# Fitting a minibinder to a bacterial glycosyl transferase

How does a small protein cover a surface where aromatic and aliphatic side chains lie among charged ones? On this bacterial glycosyl transferase, a two-helix, 64-residue binder must bury nonpolar groups while accommodating the carboxylates beside them.

Target: MTQGYLIYLPDYKDSVAMALRAMESAKKHKWKVQLYEGVNGSNVRLEDYNLRSSLVNKKCQRLLERPGTQGCFLSQYLLWEKCFVSQTPICIFEHDVIFKKPMGEIEDCDVYKFEGFNKAKPIAPGNWYEGARAYHITPDGARKLLDWVFENGAMPADWMLCDGIVNMKFDKNNKVTYKSDVSFTRDLT

Starting binder: MKRRKLSKKRRRQLKELLELLQDAAKFYEEMSKSSDPEARKEGKKILRLIKRIIKRVKRILKRR

Backbone model:
Amino acid sequence: MTQGYLIYLPDYKDSVAMALRAMESAKKHKWKVQLYEGVNGSNVRLEDYNLRSSLVNKKCQRLLERPGTQGCFLSQYLLWEKCFVSQTPICIFEHDVIFKKPMGEIEDCDVYKFEGFNKAKPIAPGNWYEGARAYHITPDGARKLLDWVFENGAMPADWMLCDGIVNMKFDKNNKVTYKSDVSFTRDLT
Amino acid sequence: MKRRKLSKKRRRQLKELLELLQDAAKFYEEMSKSSDPEARKEGKKILRLIKRIIKRVKRILKRR
């Protein structure tokens, strides 16, 4: 069973409550998941991690100036590094997910999104699909994301998960859904 | 935006990552010297990425 990491912010009661709810639903459906302390974007910047935002367009840079967007990216970036270095696939989850069904089979691809398919939205270098809340990632997928960040700078986490960087496939069985009580990307970090 | 110190937990996570990176670097240093041209090319490519990550993590860990 692939090890999952559920990102949460321990300094925020609502994040802790949502994370515990998520962990309970993961246990019910026999997902292998552990809590992972996320980066609080109100306390750090990309430059503190020796990273820069992408110069592709000003919207990307402006979005990454939001503390919540920075925190979300950095939290997932650190897990991409962990995946690559360990050479072992992982799953990544945000605190607001709710597991509904067992993980089941993962299709062969770089990133397999459990939260289903949303509309494709074009960006350079490809199409992105809203959400980076629940996915399986391979070491090759992680390597491609890391290479792209080093060469081009960072984009918001869900923009990074685009078909111009990684091969993606989408679960069609509603294995994971979400319920956000507070928007941490807009209102907090 | 103000700069903050790393939490004790985050610092520990980065130190653990650095240990794994250094072990991986040793493996890929040997692969980059392989007599097989394809293995040598792949080893050099991966080693370059590992070294970039090591540099970043060390720089972060120097800050308090």
């Amino acid at each position: 069973m692939t090890q999952g990491y559920l990102i949460y912010l321990p300094d925020y009661k609502d994040s802790v409550a949502m994370a515990l709810r998520a962990m309970e639903s993961a246990k019910k459906h026999k997902w292998k998941v552990q809590l992972y302390e996320g980066v609080n974007g109100s306390n750090v910047r990309l430059e503190d991690y020796n990273l820069r935002s992408s110069l592709v367009n000003k919207k990307c840079q402006r979005l990454l100036e939001r503390p919540g967007t920075q925190g979300c990216f950095l939290s997932q970036y650190l897990l991409w590094e962990k995946c690559f270095v360990s050479q072992t696939p992982i799953c990544i989850f945000e605190h607001d997910v709710i597991f509904k069904k067992p993980m089941g089979e993962i299709e062969d691809c770089d990133v397999y999104k459990f939260e289903g398919f949303n509309k494709a939205k074009p960006i350079a270098p490809g199409n992105w699909y809203e959400g980076a809340r629940a996915y399986h990632i391979t070491p090759d997928g992680a390597r491609k994301l890391l290479d792209w960040v080093f060469e081009n700078g960072a984009m918001p986490a869900d923009w990074m998960l685009c078909d111009g960087i990684v091969n993606m496939k989408f679960d069609k069985n509603n294995k994971v859904t979400y319920k956000s009580d507070v928007s941490f990307t807009r209102d907090l970090t | 935006m103000k700069r903050r110190k790393l939490s004790k937990k985050r610092r520990r996570q980065l130190k653990e990552l650095l240990e794994l990176l250094q072990d991986a670097a040793k493996f890929y240093e040997e692969m980059s010297k392989s007599s097989d041209p394809e293995a040598r090319k792949e080893g050099k490519k991966i080693l370059r990425l590992i070294k970039r990550i090591i540099k970043r993590v060390k720089r972060i860990l120097k800050r308090r």

All structures and outcomes here come from computer prediction, and none from experiment. Every edit is in the binder, and each mutant is compared with the parent sequence, the best design so far.

## 1. Positions 21 and 63

How does Leu21→Phe + Arg63→Glu look for binding?

Result: Very poor; predicted binding deteriorates sharply, and no reliable pose emerges. In the parent sequence, Leu21 rests on target Val85 and Arg63 forms a salt bridge with target Asp48. Phenylalanine may crowd the first site, and glutamate may be repelled at the second.

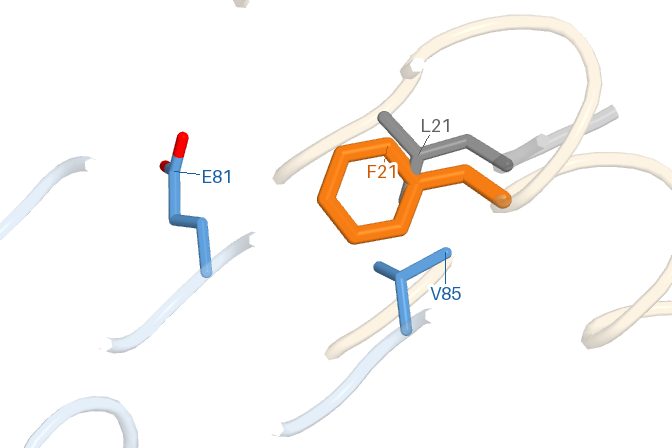
Leu21→Phe near target Glu81 and Val85, with the old side chain gray, the new one orange and target residues blue. Dashes in these pictures mark polar contacts in a single prediction; a bond that most other predictions lack is treated as absent in the text.

## 2. Positions 4 and 46

Is binding lower or higher after Arg4→Gln + Ile46→Phe?

Result: Higher, by prediction, and this becomes the parent sequence. Ile46 touched target Phe84; the larger Phe46 also reaches target Arg143, plausibly covering more surface. Gln4 only grazes target Asn43, where arginine had packed, and binder Arg48 gains a salt bridge to target Glu151. Neither edit can claim sole credit.

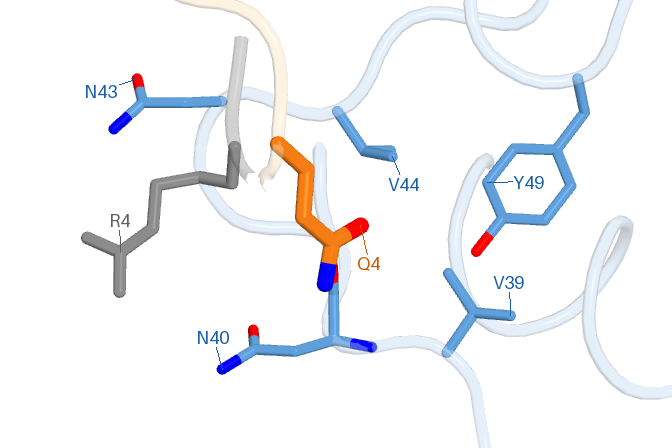
Arg4→Gln near target Asn40, Asn43 and Val44.

## 3. Positions 2, 14, 17 and 53

Does Lys2→Asn + Leu14→Ile + Leu17→Arg + Ile53→Leu make a weaker binder?

Result: Yes, far weaker in the prediction, with no dependable pose. Leu17 lay against target Glu81 and Val85, and Ile53 against target Glu81 and Phe84, while the other two hardly made contact. Partly burying a charge at 17 could be costly, though it is not tested alone.

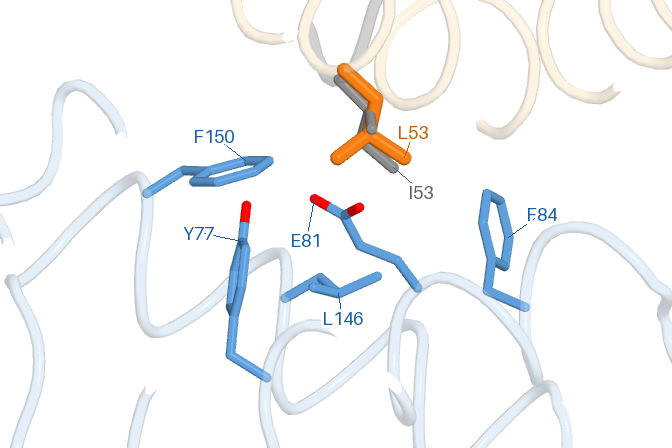
Ile53→Leu near target Glu81 and Phe84.

## 4. Positions 4, 20 and 63

What would you anticipate from Gln4→Glu + Leu20→Tyr + Arg63→Glu?

Result: A steep predicted decline, leaving the placement uncertain. Gln4 and Leu20 only brushed the target, but Arg63 hydrogen-bonded to the backbone of target Glu47 and Asp48. Glutamate cannot donate those bonds and brings like charge, so suspicion again falls on it.

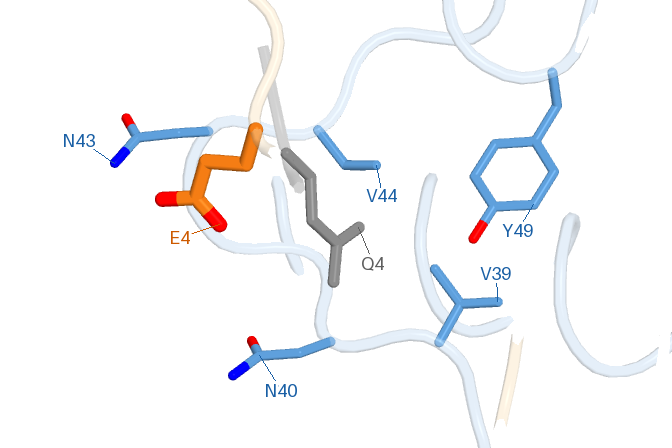
Gln4→Glu, overlaid on the parent pose, near target Asn40, Asn43 and Val44.

## 5. Positions 1, 28, 56 and 60

Could Met1→Tyr + Tyr28→Leu + Arg56→Trp + Ile60→Met cost the binder some grip?

Result: Yes, the modelled grip loosens greatly, and the pose changes. Arg56 hydrogen-bonded to target Tyr77; Trp56 instead lies against target Glu81, Phe84 and Leu146. Position 60 trades packing on target Tyr49 for a backbone hydrogen bond to target Asn50, and positions 1 and 28 lose touch. The bulky indole may not fit the arginine's place.

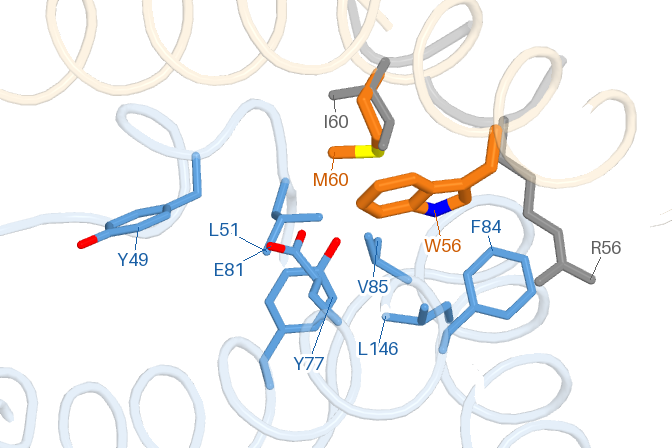
Arg56→Trp + Ile60→Met near target Tyr49, Tyr77 and Phe84, with the old binder overlaid on the new pose.

## 6. Positions 50, 56 and 63

What is the outlook for Ile50→Ala + Arg56→Gln + Arg63→Tyr?

Result: Unremarkable; predicted binding is about unchanged, and the parent sequence stays. Gln56 keeps the hydrogen bond to target Tyr77, so a flexible polar side chain may suffice. Ala50 nearly loses target Phe84 and Tyr63 has no lasting contact, but binder Arg64 now pairs with target Asp48, perhaps compensating.

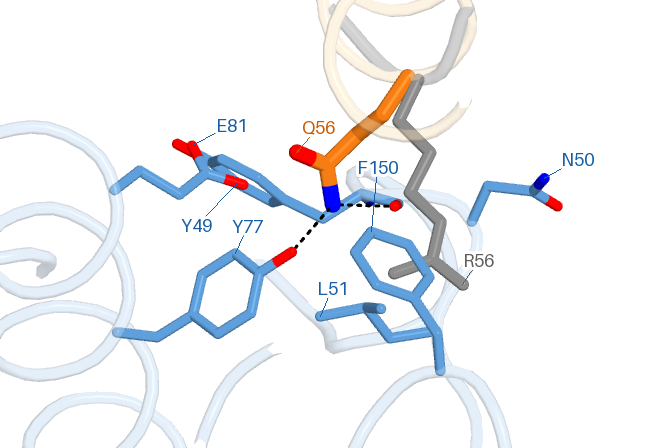
Arg56→Gln near target Tyr49 and Tyr77.

## 7. Positions 3, 13, 21 and 45

Does binding rise or fall with Arg3→Tyr + Gln13→Lys + Leu21→Val + Lys45→Gln?

Result: It is predicted to fall a long way, without a credible pose. The edits remove Arg3's salt bridge to target Asp48 and put a β-branched residue, less suited to helices, against target Val85. Gln13 hardly touched the target, and Lys45 sat near the like charge of target Arg143. The contacts single out no culprit.

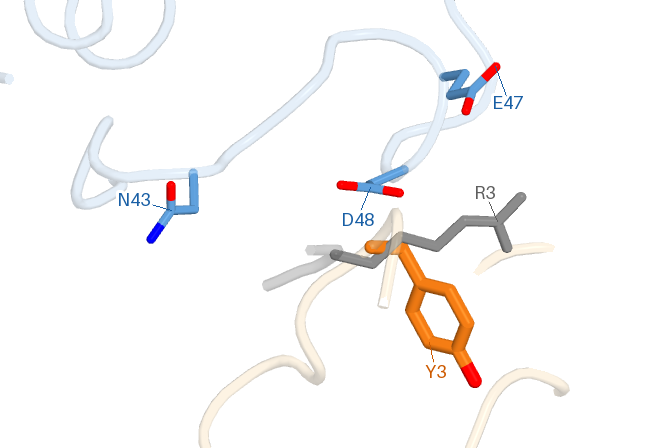
Arg3→Tyr, overlaid on the parent pose, near target Glu47 and Asp48.

## 8. Positions 13, 21, 49 and 60

Is the binder weaker with Gln13→Asn + Leu21→Ala + Leu49→Met + Ile60→Thr?

Result: No, it is predicted to be stronger, and all four edits carry forward. Like leucine, Met49 covers target Phe84 and Leu146, but it exchanges target Arg143 for Asp147 and Phe150. Ala21 still touches target Val85, now joined by binder Ile50 and Ile53, so the smaller residue may let the helices settle closer. Positions 13 and 60 keep their partners. The gain comes despite losing the bonds to target Glu151 and Tyr77.

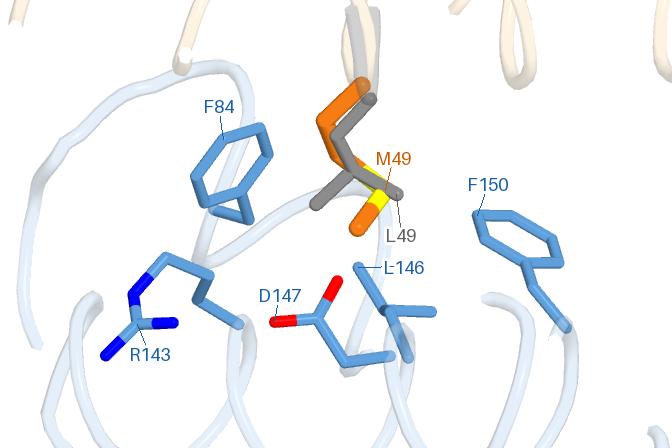
Leu49→Met near target Phe84, Leu146, Asp147 and Phe150.

## 9. Positions 2, 4 and 45

What would you expect of Lys2→Arg + Gln4→Ser + Lys45→Asn?

Result: Essentially no computed change, so the parent sequence stands. Position 2 remains out of contact, and Ser4 meets target Asn43 as glutamine did. Asn45 removes a like charge near target Arg143, while binder Arg3 loses a salt bridge to target Glu47; these effects may be small or may cancel.

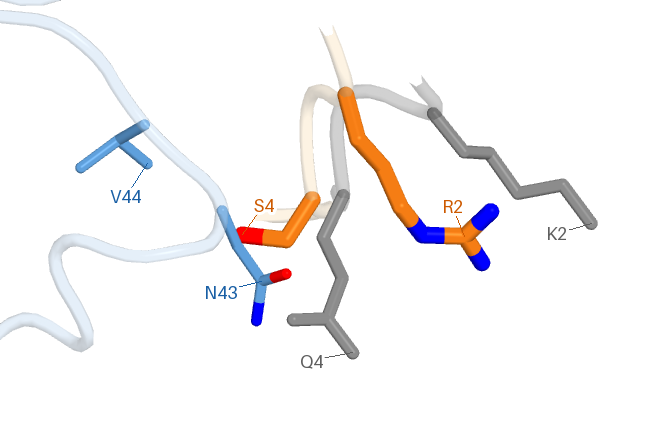
Gln4→Ser + Lys2→Arg near target Asn43 and Val44.

## 10. Positions 19 and 60

Might Glu19→Ala + Thr60→Val loosen the grip?

Result: No, the predicted grip stays much as before, and neither edit is kept. Position 19 has no regular partner. Valine resembles threonine in shape and likewise leans on target Tyr49, suggesting that the hydroxyl is dispensable.

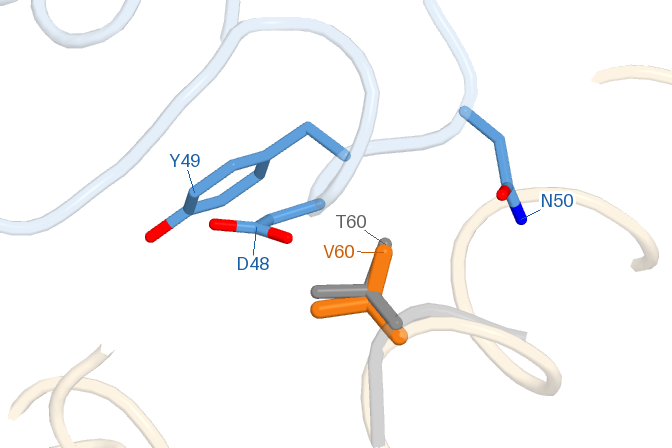
Thr60→Val near target Tyr49.

## 11. Positions 4, 10 and 64

How does Gln4→Lys + Arg10→Gln + Arg64→Phe look for binding?

Result: Promising; predicted binding improves, giving a new parent sequence. Arg64 had no stable contact, whereas Phe64 settles against target Val44, Asp48 and Tyr49. That added burial is a plausible, though not isolated, cause. Gln10 gives up arginine's contacts with target Tyr36 and Leu78 but keeps a hydrogen bond to the backbone of target Gly38. Lys4 merely skims target Asn43.

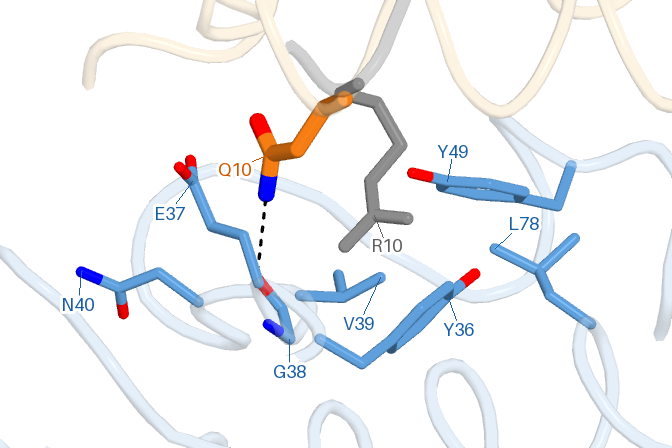
Arg10→Gln near target Tyr36, Glu37, Gly38 and Leu78.

## 12. Positions 28 and 52

Is binding lower or higher after Tyr28→Ile + Arg52→Asn?

Result: Neither; it is computed to be about the same, and the parent sequence remains. Position 28 loses a faint contact with target Gln87, and the shorter Asn52 scarcely reaches target Phe150, where arginine packed. Both contacts seem peripheral.

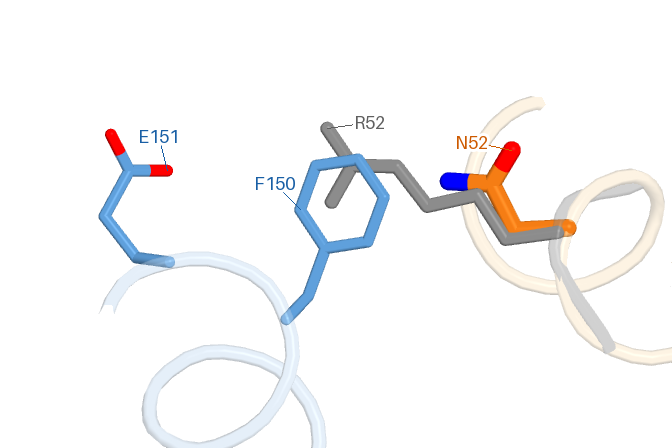
Arg52→Asn near target Phe150 and Glu151.

## 13. Positions 21, 45, 50 and 56

Does Ala21→Phe + Lys45→Glu + Ile50→Trp + Arg56→Ile weaken the binder?

Result: Yes, severely in the prediction, and no trustworthy pose remains. Ala21 and Ile50 both met target Val85, where two large rings may not fit. Isoleucine also cannot reproduce Arg56's salt bridge to target Glu81 or its hydrogen bond to the backbone of target Tyr49. Any attraction between Glu45 and target Arg143 is insufficient.

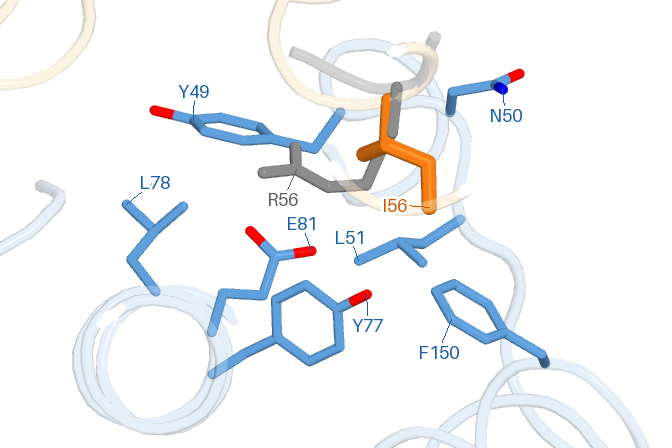
Arg56→Ile, overlaid on the parent pose, near target Tyr49, Tyr77 and Glu81.

## 14. Positions 7, 9, 10 and 59

What would you anticipate from Ser7→Tyr + Lys9→Trp + Gln10→Tyr + Arg59→Thr?

Result: Essentially no predicted change, and the edits are dropped. Positions 7, 9 and 10 all touched target Glu37. Now both tyrosines hydrogen-bond to target Asn43, and Trp9 lies on target Pro10 and Glu37. Losses may offset these gains: Thr59 lacks arginine's hydrogen bond to target Asn50, and binder Arg63 loses its salt bridge.

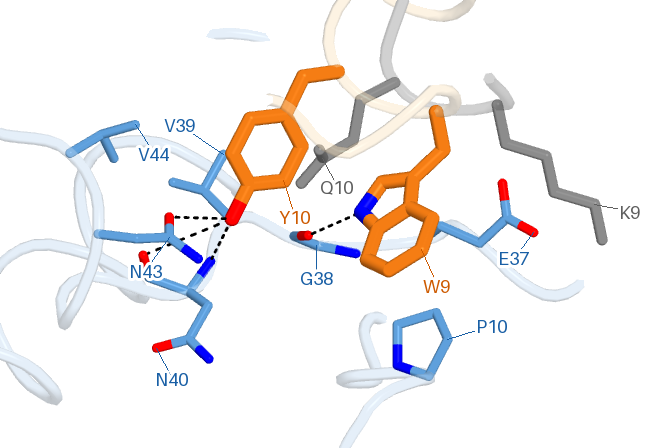
Gln10→Tyr + Lys9→Trp near target Pro10, Glu37 and Asn43.

## 15. Positions 3 and 7

Could Arg3→Lys + Ser7→Thr cost some grip?

Result: No, the modelled grip is about the same, so the parent sequence holds. Thr7 preserves serine's hydrogen bond to target Glu37 and adds packing. Lys3 sheds both a salt bridge to target Asp48 and a like-charge approach to target Arg45, perhaps an even trade.

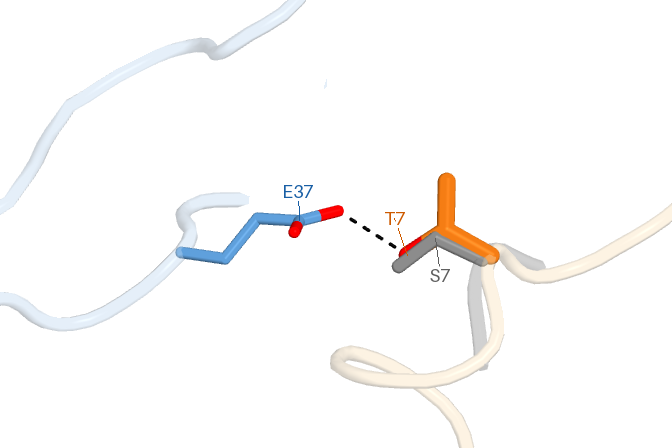
Ser7→Thr beside target Glu37.

## 16. Positions 3, 10, 45 and 59

What is the outlook for Arg3→Lys + Gln10→Arg + Lys45→Tyr + Arg59→Gln?

Result: Unremarkable, with predicted binding level and nothing carried forward. Arg10 regains target Tyr36, and Tyr45 replaces a like-charge approach with hydrogen bonds to target Arg143 and Asp147. Gln59 loses the hydrogen bond to target Asn50, and binder Lys4 takes over from positions 3 and 63 in pairing with target Asp48. The polar contacts seem interchangeable.

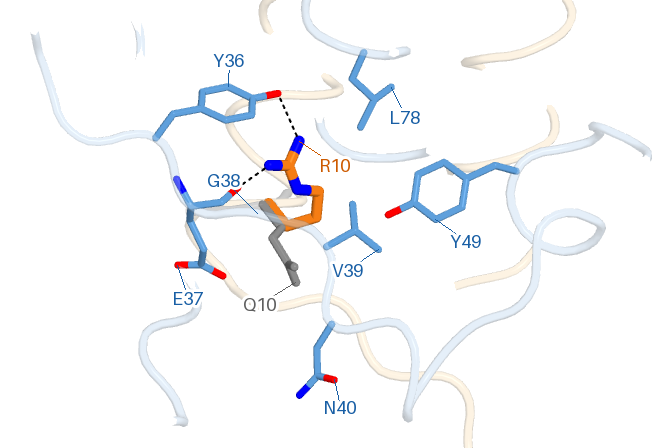
Gln10→Arg near target Tyr36, Glu37 and Gly38.

## 17. Positions 3, 7 and 38

Does binding rise or fall with Arg3→Lys + Ser7→Thr + Glu38→Lys?

Result: Neither, by prediction, and the parent sequence is retained. The first two edits behave as in mutant 15. Binder position 38 has no persistent contact either way, which probably explains why reversing its charge matters so little.

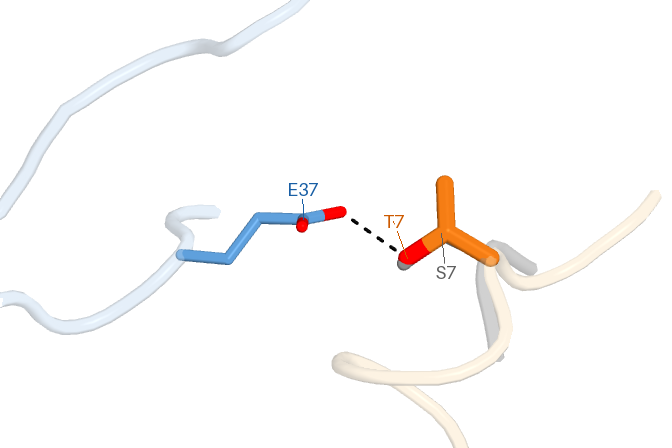
Ser7→Thr next to target Glu37.

## 18. Positions 2 and 17

Does Lys2→Arg + Leu17→Met make a weaker binder?

Result: No, predicted binding is essentially unchanged, and the edits are not adopted. Position 2 stays off the target. Met17 covers target Glu81, Lys82 and Val85 just as leucine does, consistent with a site that accepts either nonpolar chain.

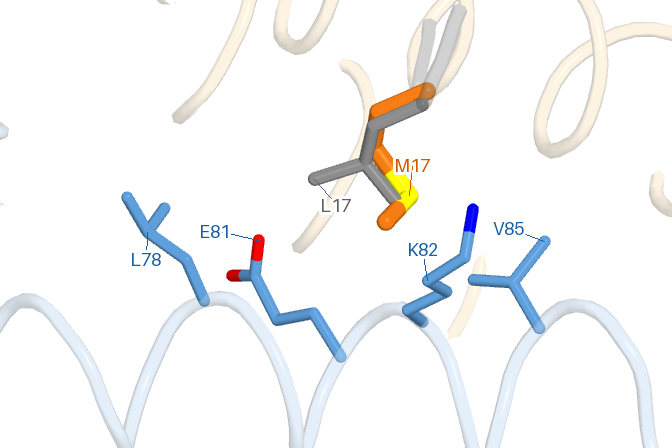
Leu17→Met near target Glu81, Lys82 and Val85.

## What this target wants

The best design is mutant 11, which also carries the edits of mutants 2 and 8. It has a confidently modelled interface and is predicted to bind far better than the start.

Final binder: MKRKKLSKKQRRNLKELLELAQDAAKFYEEMSKSSDPEARKEGKKFLRMIKRIIKRVKRTLKRF

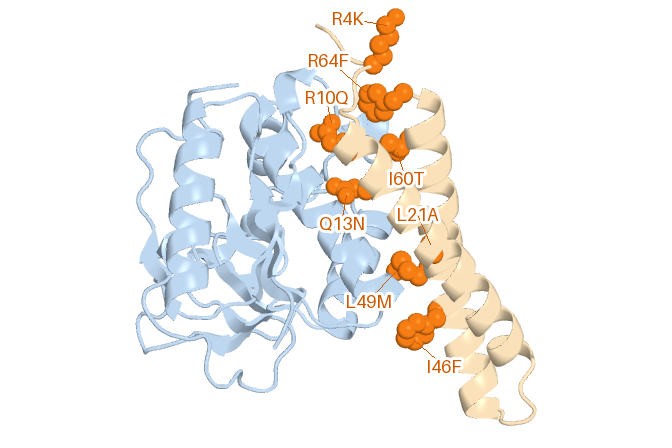
The final complex, with the target pale blue, the binder pale orange and side chains that differ from the start as orange spheres.

The predictions favor a nonpolar core over target Phe84, Val85, Leu146 and Phe150: binder Phe46, Met49, Ile50 and Ile53, with leucine or methionine at 17 and a small alanine at 21. Around target Tyr49, they favor threonine or valine at binder position 60 and phenylalanine at 64. Binder position 56 appears to need a flexible hydrogen-bond donor, arginine or glutamine, near target Tyr77 and Glu81. Polar contacts along the rim are more negotiable, and extra ones bring no clear predicted gain.

The binder edits to avoid are glutamate at 63, arginine at 17, phenylalanine or valine at 21, tryptophan at 50, and tryptophan or isoleucine at 56. Each appears only alongside other edits, so these cautions, like the preferences, are inferences from combinations.